Client: The target is a YbhB/YbcL family Raf kinase inhibitor-like protein: MPSQYTCDGENISPPLEISGAPEETESFALIVDDPDAPGGVWDHWLAWNIPEDTAVIEEGVAPPGKAGTNSFGKTSYGGPCPPSGTHRYFFKLYALDSKLDIHSESPKNVLEGAMKGHILEQAKLVGLYRRSN

The starting nanobody, numbered sequentially, is: DVQLVESGGGSVQAGGSLRLSCAASGRTDYTVLVAWFRQAPGKEREFVVAIRERDGRRSYADSVKGRFTISVDNAKDTVYLQMNSLKPEDTAVYYCAALADDSSNNRYRYYWGLGTQVTVSS

Consultant: Every gain, loss or neutral effect here, like every structure, is computed rather than measured.

Client: What does p.Tyr108Phe do? In CDR3, Tyr108 lies against target Phe72 and Lys74 and hydrogen-bonds to the Phe72 backbone.

Consultant: Predicted affinity rises, and this mutant becomes the parent sequence. Phenylalanine loses the hydrogen bond but keeps both packing partners, suggesting that the ring matters and the hydroxyl does not repay the cost of shedding water.

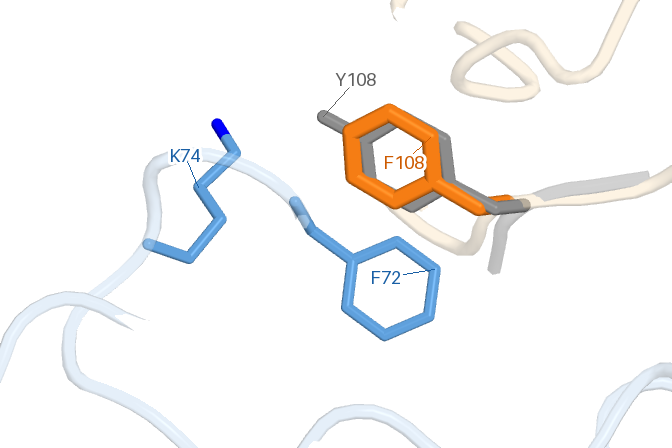
Binder p.Tyr108Phe, old side chain gray and new orange, beside target Phe72 and Lys74 in blue. Here and below, any dashes link polar atoms that lie close in one sampled model; the text counts only contacts that most of the models share.

Client: And p.Arg54Lys + p.Phe108Gly? That removes the ring and changes CDR2's Arg54, which rests on target Gly73.

Consultant: The pair is computed to be unfavorable. Lys54 only grazes target Thr69, and Gly108 makes faint contacts. Binder Leu99 and Asp101 pick up packing on target Phe72, but probably cannot replace the ring.

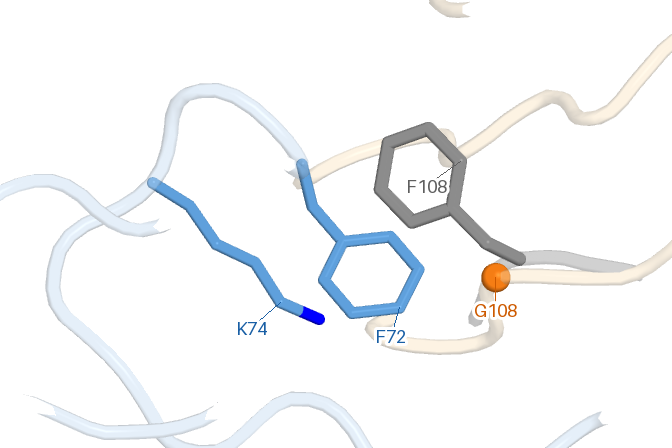
Binder p.Phe108Gly with target Phe72 and Lys74.

Client: What about p.Arg52Asn + p.Leu99Pro? Both original residues touch target Trp42, and Arg52 hydrogen-bonds to the target backbone at Gly40 and Val41.

Consultant: Predicted affinity falls sharply, with no reliable bound arrangement. Asparagine may be too short, or proline may distort CDR3; their effects cannot be separated.

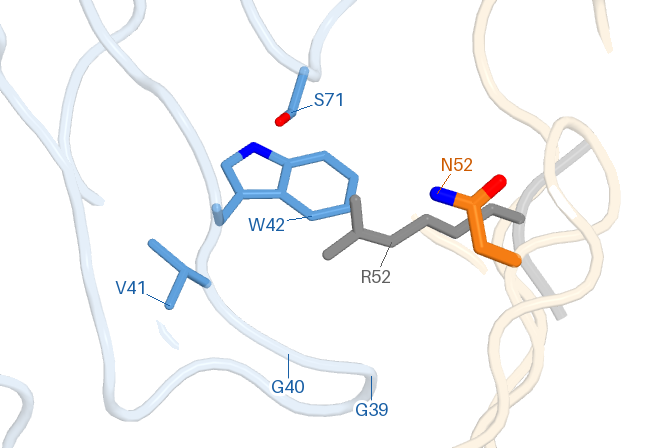
Binder p.Arg52Asn with target Gly40, Val41 and Trp42.

Client: How does p.Arg54Lys fare alone, at the contact with target Gly73?

Consultant: It is computed to be about neutral, so the parent sequence stays. Lysine finds no lasting partner. That contact thus seems dispensable, which points to Gly108 as the earlier problem.

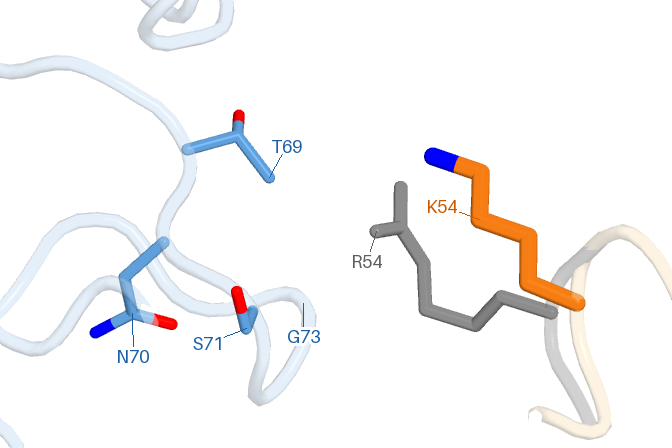
Binder p.Arg54Lys near target Thr69 and Gly73.

Client: Suppose p.Phe108Trp enlarges the ring lying on target Phe72 and Lys74?

Consultant: That is predicted to destabilize the complex. Tryptophan keeps both partners, but binder Arg107 loses its packing against target Cys7 and Asn11. The extra bulk may displace the loop.

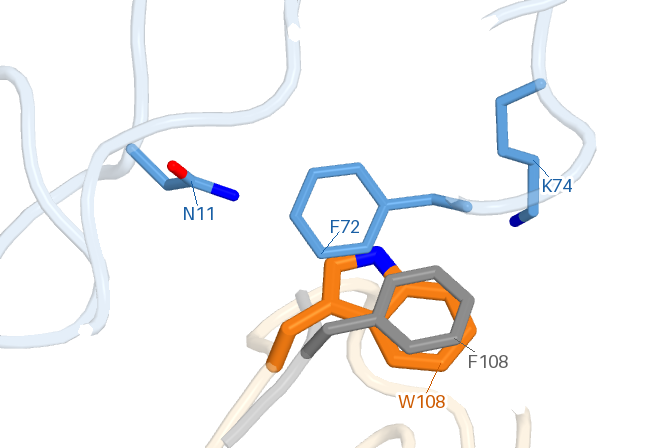
Binder p.Phe108Trp with target Asn11, Phe72 and Lys74.

Client: And p.Ser59Phe + p.Phe108Met? Besides that ring, it replaces CDR2's Ser59, which touches target Gly39 and hydrogen-bonds to its backbone.

Consultant: This mutant is computed to be highly unfavorable, and its placement on the target is uncertain. Phenylalanine might crowd the target's glycine loop, while methionine lacks a flat face; either could contribute.

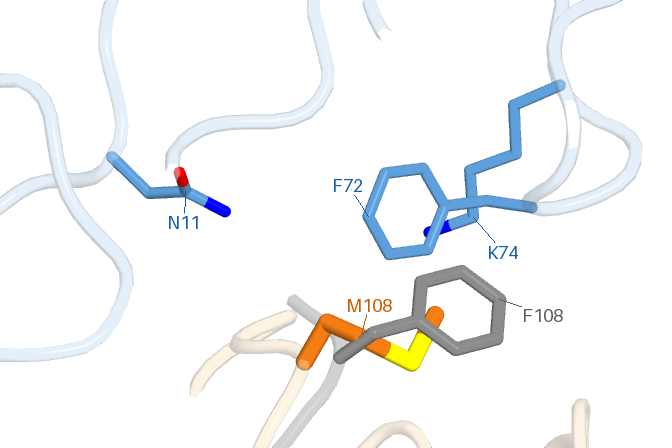
Binder p.Phe108Met with target Asn11, Phe72 and Lys74.

Client: In CDR3, Tyr110 sits against target Pro83. What happens with p.Tyr110Val?

Consultant: Predicted affinity falls steeply, and no dependable model of the complex emerges. Aromatic rings stack well on proline, and short, branched valine probably cannot supply that surface.

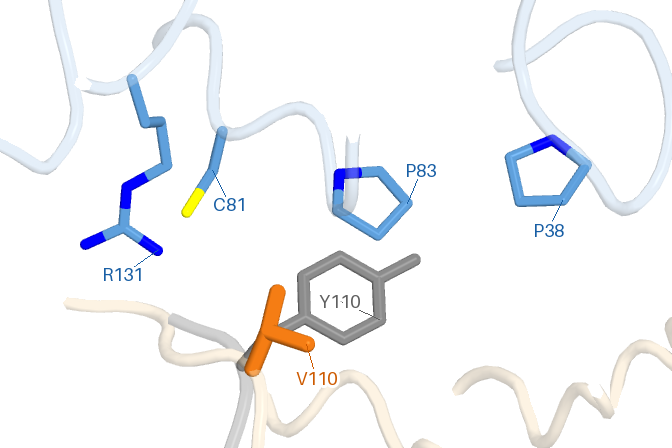
Binder p.Tyr110Val with target Pro38, Cys81 and Pro83.

Client: What of p.Ser59Asn + p.Tyr110Phe, at those same contacts with target Gly39 and Pro83?

Consultant: Predicted affinity hardly moves, and neither substitution is kept. Asn59 still touches Gly39 but bonds to the backbone of target Pro38 instead. Phe110 stays on Pro83, so the tyrosine hydroxyl appears optional.

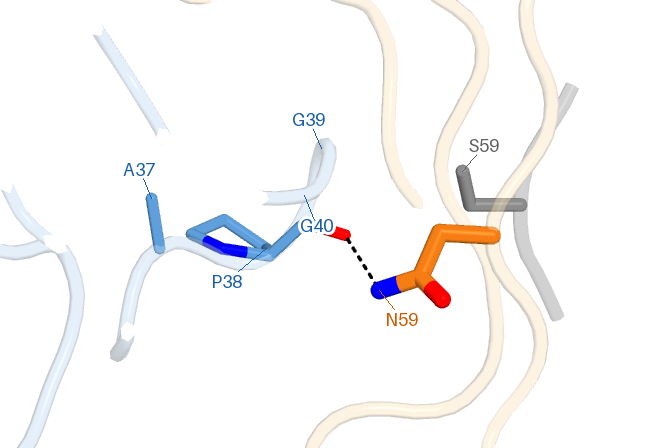
Binder p.Ser59Asn with target Pro38 and Gly39.

Client: And p.Phe108Met by itself, where the ring meets target Phe72 and Lys74?

Consultant: It is predicted to destabilize the complex severely. Methionine holds Phe72 but loses Lys74, consistent with a preference for a phenyl ring. The contacts do not explain why it fares worse than the glycine-containing mutant.

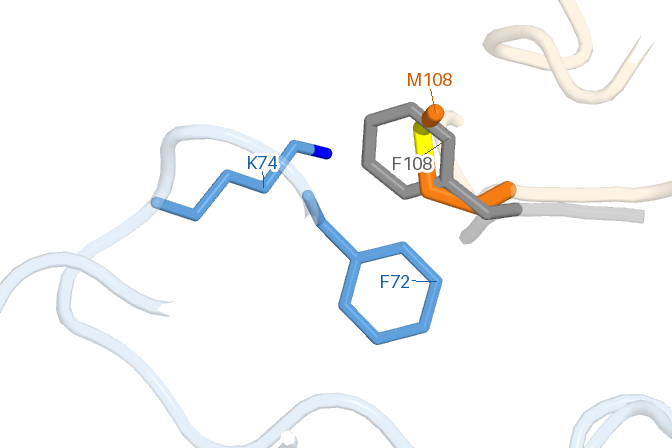
Binder p.Phe108Met beside target Phe72 and Lys74.

Client: Consider p.Asn106Tyr + p.Arg109His in CDR3. Asn106 only brushes target Asn11 and Lys74, and Arg109 brushes target Cys81.

Consultant: The computed effect is roughly neutral, leaving the parent sequence in place. The Tyr106 backbone bonds to Asn11 and His109 meets target Cys7. However, binder Asp101 loses its salt bridge to Lys74 and binder Arg107 leaves Cys7, so gains and losses may cancel.

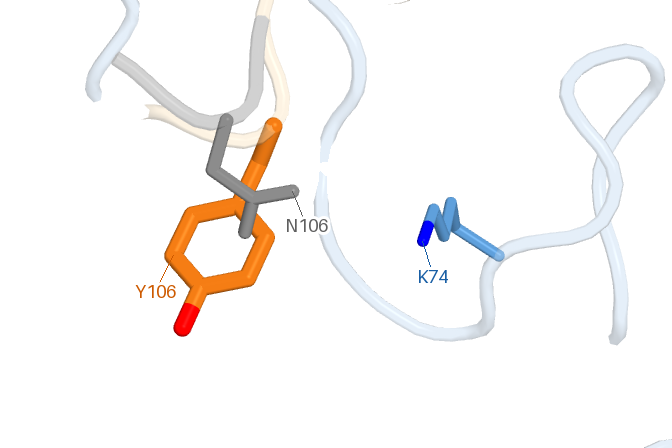
Binder p.Asn106Tyr with target Lys74.

Client: What if p.Tyr110Asp replaces the ring on target Pro83 with an acid?

Consultant: The substitution is computed to be strongly unfavorable, with no trustworthy binding geometry. As with valine, losing the ring is the likely cause, and burying a charge against proline could add to the cost.

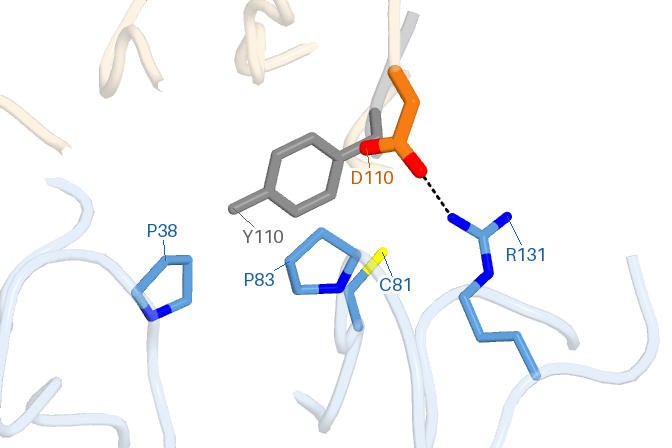
Binder p.Tyr110Asp with target Cys81, Pro83 and Arg131.

Client: How about p.Arg52Leu + p.Leu99Phe? Both positions contact target Trp42, with Arg52 also bonding to the neighboring backbone.

Consultant: Predicted affinity falls. Both still touch Trp42, and Phe99 adds target Phe72 and Cys81, but the arginine's hydrogen bonds vanish. Binder Ser59 loses its hydrogen bond too, and binder Val32 and Arg54 lose packing. Perhaps the larger ring shifts the surrounding loops.

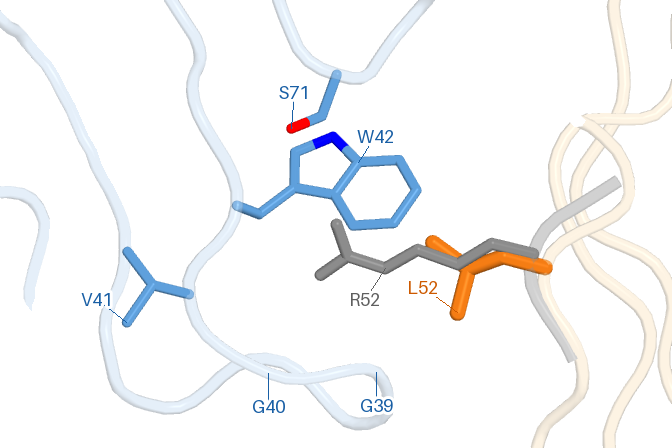
Binder p.Arg52Leu with target Gly40, Val41 and Trp42.

Client: And p.Asn106Asp + p.Arg107Val? Asn106 lightly touches target Asn11 and Lys74; Arg107 lies on target Cys7 and Asn11 and bonds to the Gly9 backbone.

Consultant: Together they are predicted to stabilize the complex, and both enter the parent sequence. Asp106 forms a backbone hydrogen bond to Lys74 and takes over the salt bridge from binder Asp101. Val107 keeps the packing without the Gly9 bond, while binder Arg109 gains contacts with target Cys7 and Cys81. A better-placed charge pair is plausible, though neither substitution can be credited alone.

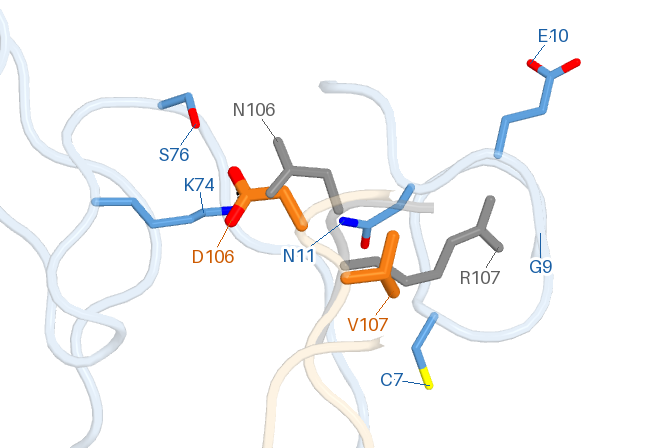
Binder p.Asn106Asp + p.Arg107Val with target Cys7, Gly9, Asn11 and Lys74.

Client: Binder Arg109 now touches target Cys7 and Cys81, bonds to the Cys7 backbone and lies near target Arg131. What does p.Arg109Asp do?

Consultant: Predicted affinity rises, so Asp109 joins the parent sequence. It gives up Cys7, keeps Cys81 and forms a salt bridge with Arg131, while binder Tyr110 also reaches Cys81. Turning repulsion into attraction probably explains the gain.

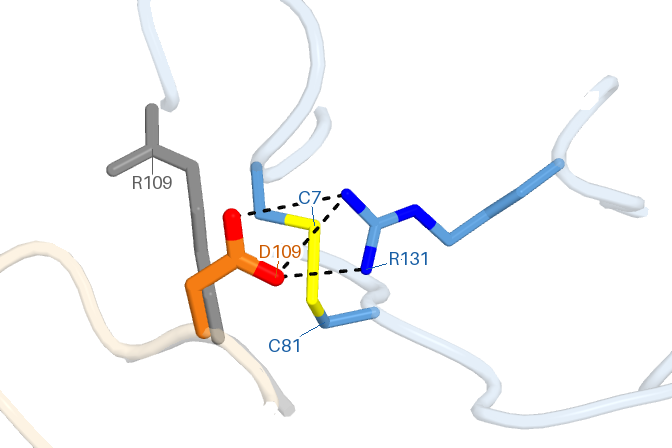
Binder p.Arg109Asp with target Cys7, Cys81 and Arg131.

Client: With Tyr110 against target Cys81 and Pro83, what comes of p.Tyr110Trp?

Consultant: Predicted affinity is essentially level, and tyrosine stays. Tryptophan keeps both contacts, adds target Pro38 and bonds to the Cys81 backbone. A smaller aromatic ring apparently supplies most of what this site rewards.

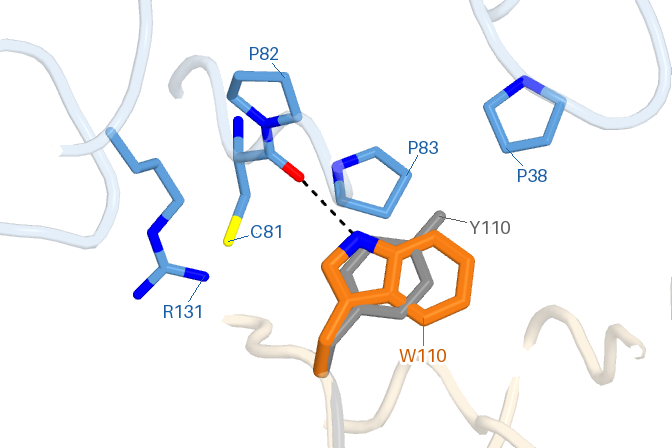
Binder p.Tyr110Trp with target Pro38, Cys81 and Pro83.

Client: And p.Leu33Val + p.Arg52Leu? CDR1's Leu33 shares target Trp42 with Arg52, which also bonds to target Gly40 and Val41.

Consultant: Little change is computed, and the parent sequence stands. Val33 retains Trp42, Leu52 touches target Gly39 without those bonds, and binder Tyr110 loses target Cys81. Arg52 thus looks replaceable here, hinting that Phe99 drives the earlier loss, although the backgrounds differ.

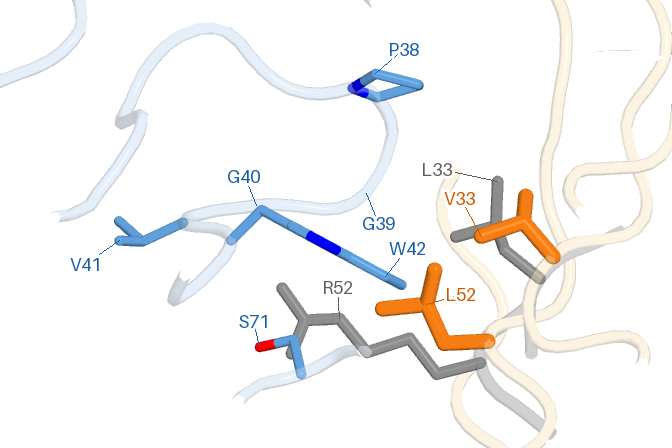
Binder p.Leu33Val + p.Arg52Leu with target Gly39, Gly40, Val41 and Trp42.

Client: Which design comes out best?

Consultant: The one carrying p.Asn106Asp + p.Arg107Val + p.Tyr108Phe + p.Arg109Asp, with a confidently modelled interface and predicted affinity far above the start: DVQLVESGGGSVQAGGSLRLSCAASGRTDYTVLVAWFRQAPGKEREFVVAIRERDGRRSYADSVKGRFTISVDNAKDTVYLQMNSLKPEDTAVYYCAALADDSSNDVFDYYWGLGTQVTVSS

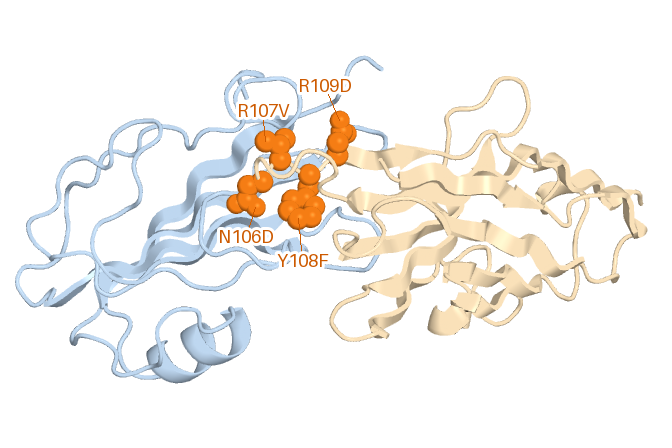
The whole final complex, target pale blue and binder pale orange, with substituted side chains as orange spheres.

Client: So what does this target want from a binder?

Consultant: The predictions favor two aromatic anchors in CDR3: phenylalanine at 108 against target Phe72 and Lys74, and tyrosine, phenylalanine or tryptophan at 110 against target Pro83. Around them, they favor Asp109 facing target Arg131, and Asp106 facing target Lys74 in combination with Val107. Aliphatic side chains at binder 32, 33 and 99 cover target Trp42, while framework Phe37, Phe47 and Trp112 cover the patch formed by target Pro38 and Pro83.

They disfavor losing either anchor ring, enlarging the one at 108, or placing arginine opposite target Arg131. Changing binder 52 and 99 together also looks risky, and extra contacts alone do not ensure higher predicted affinity.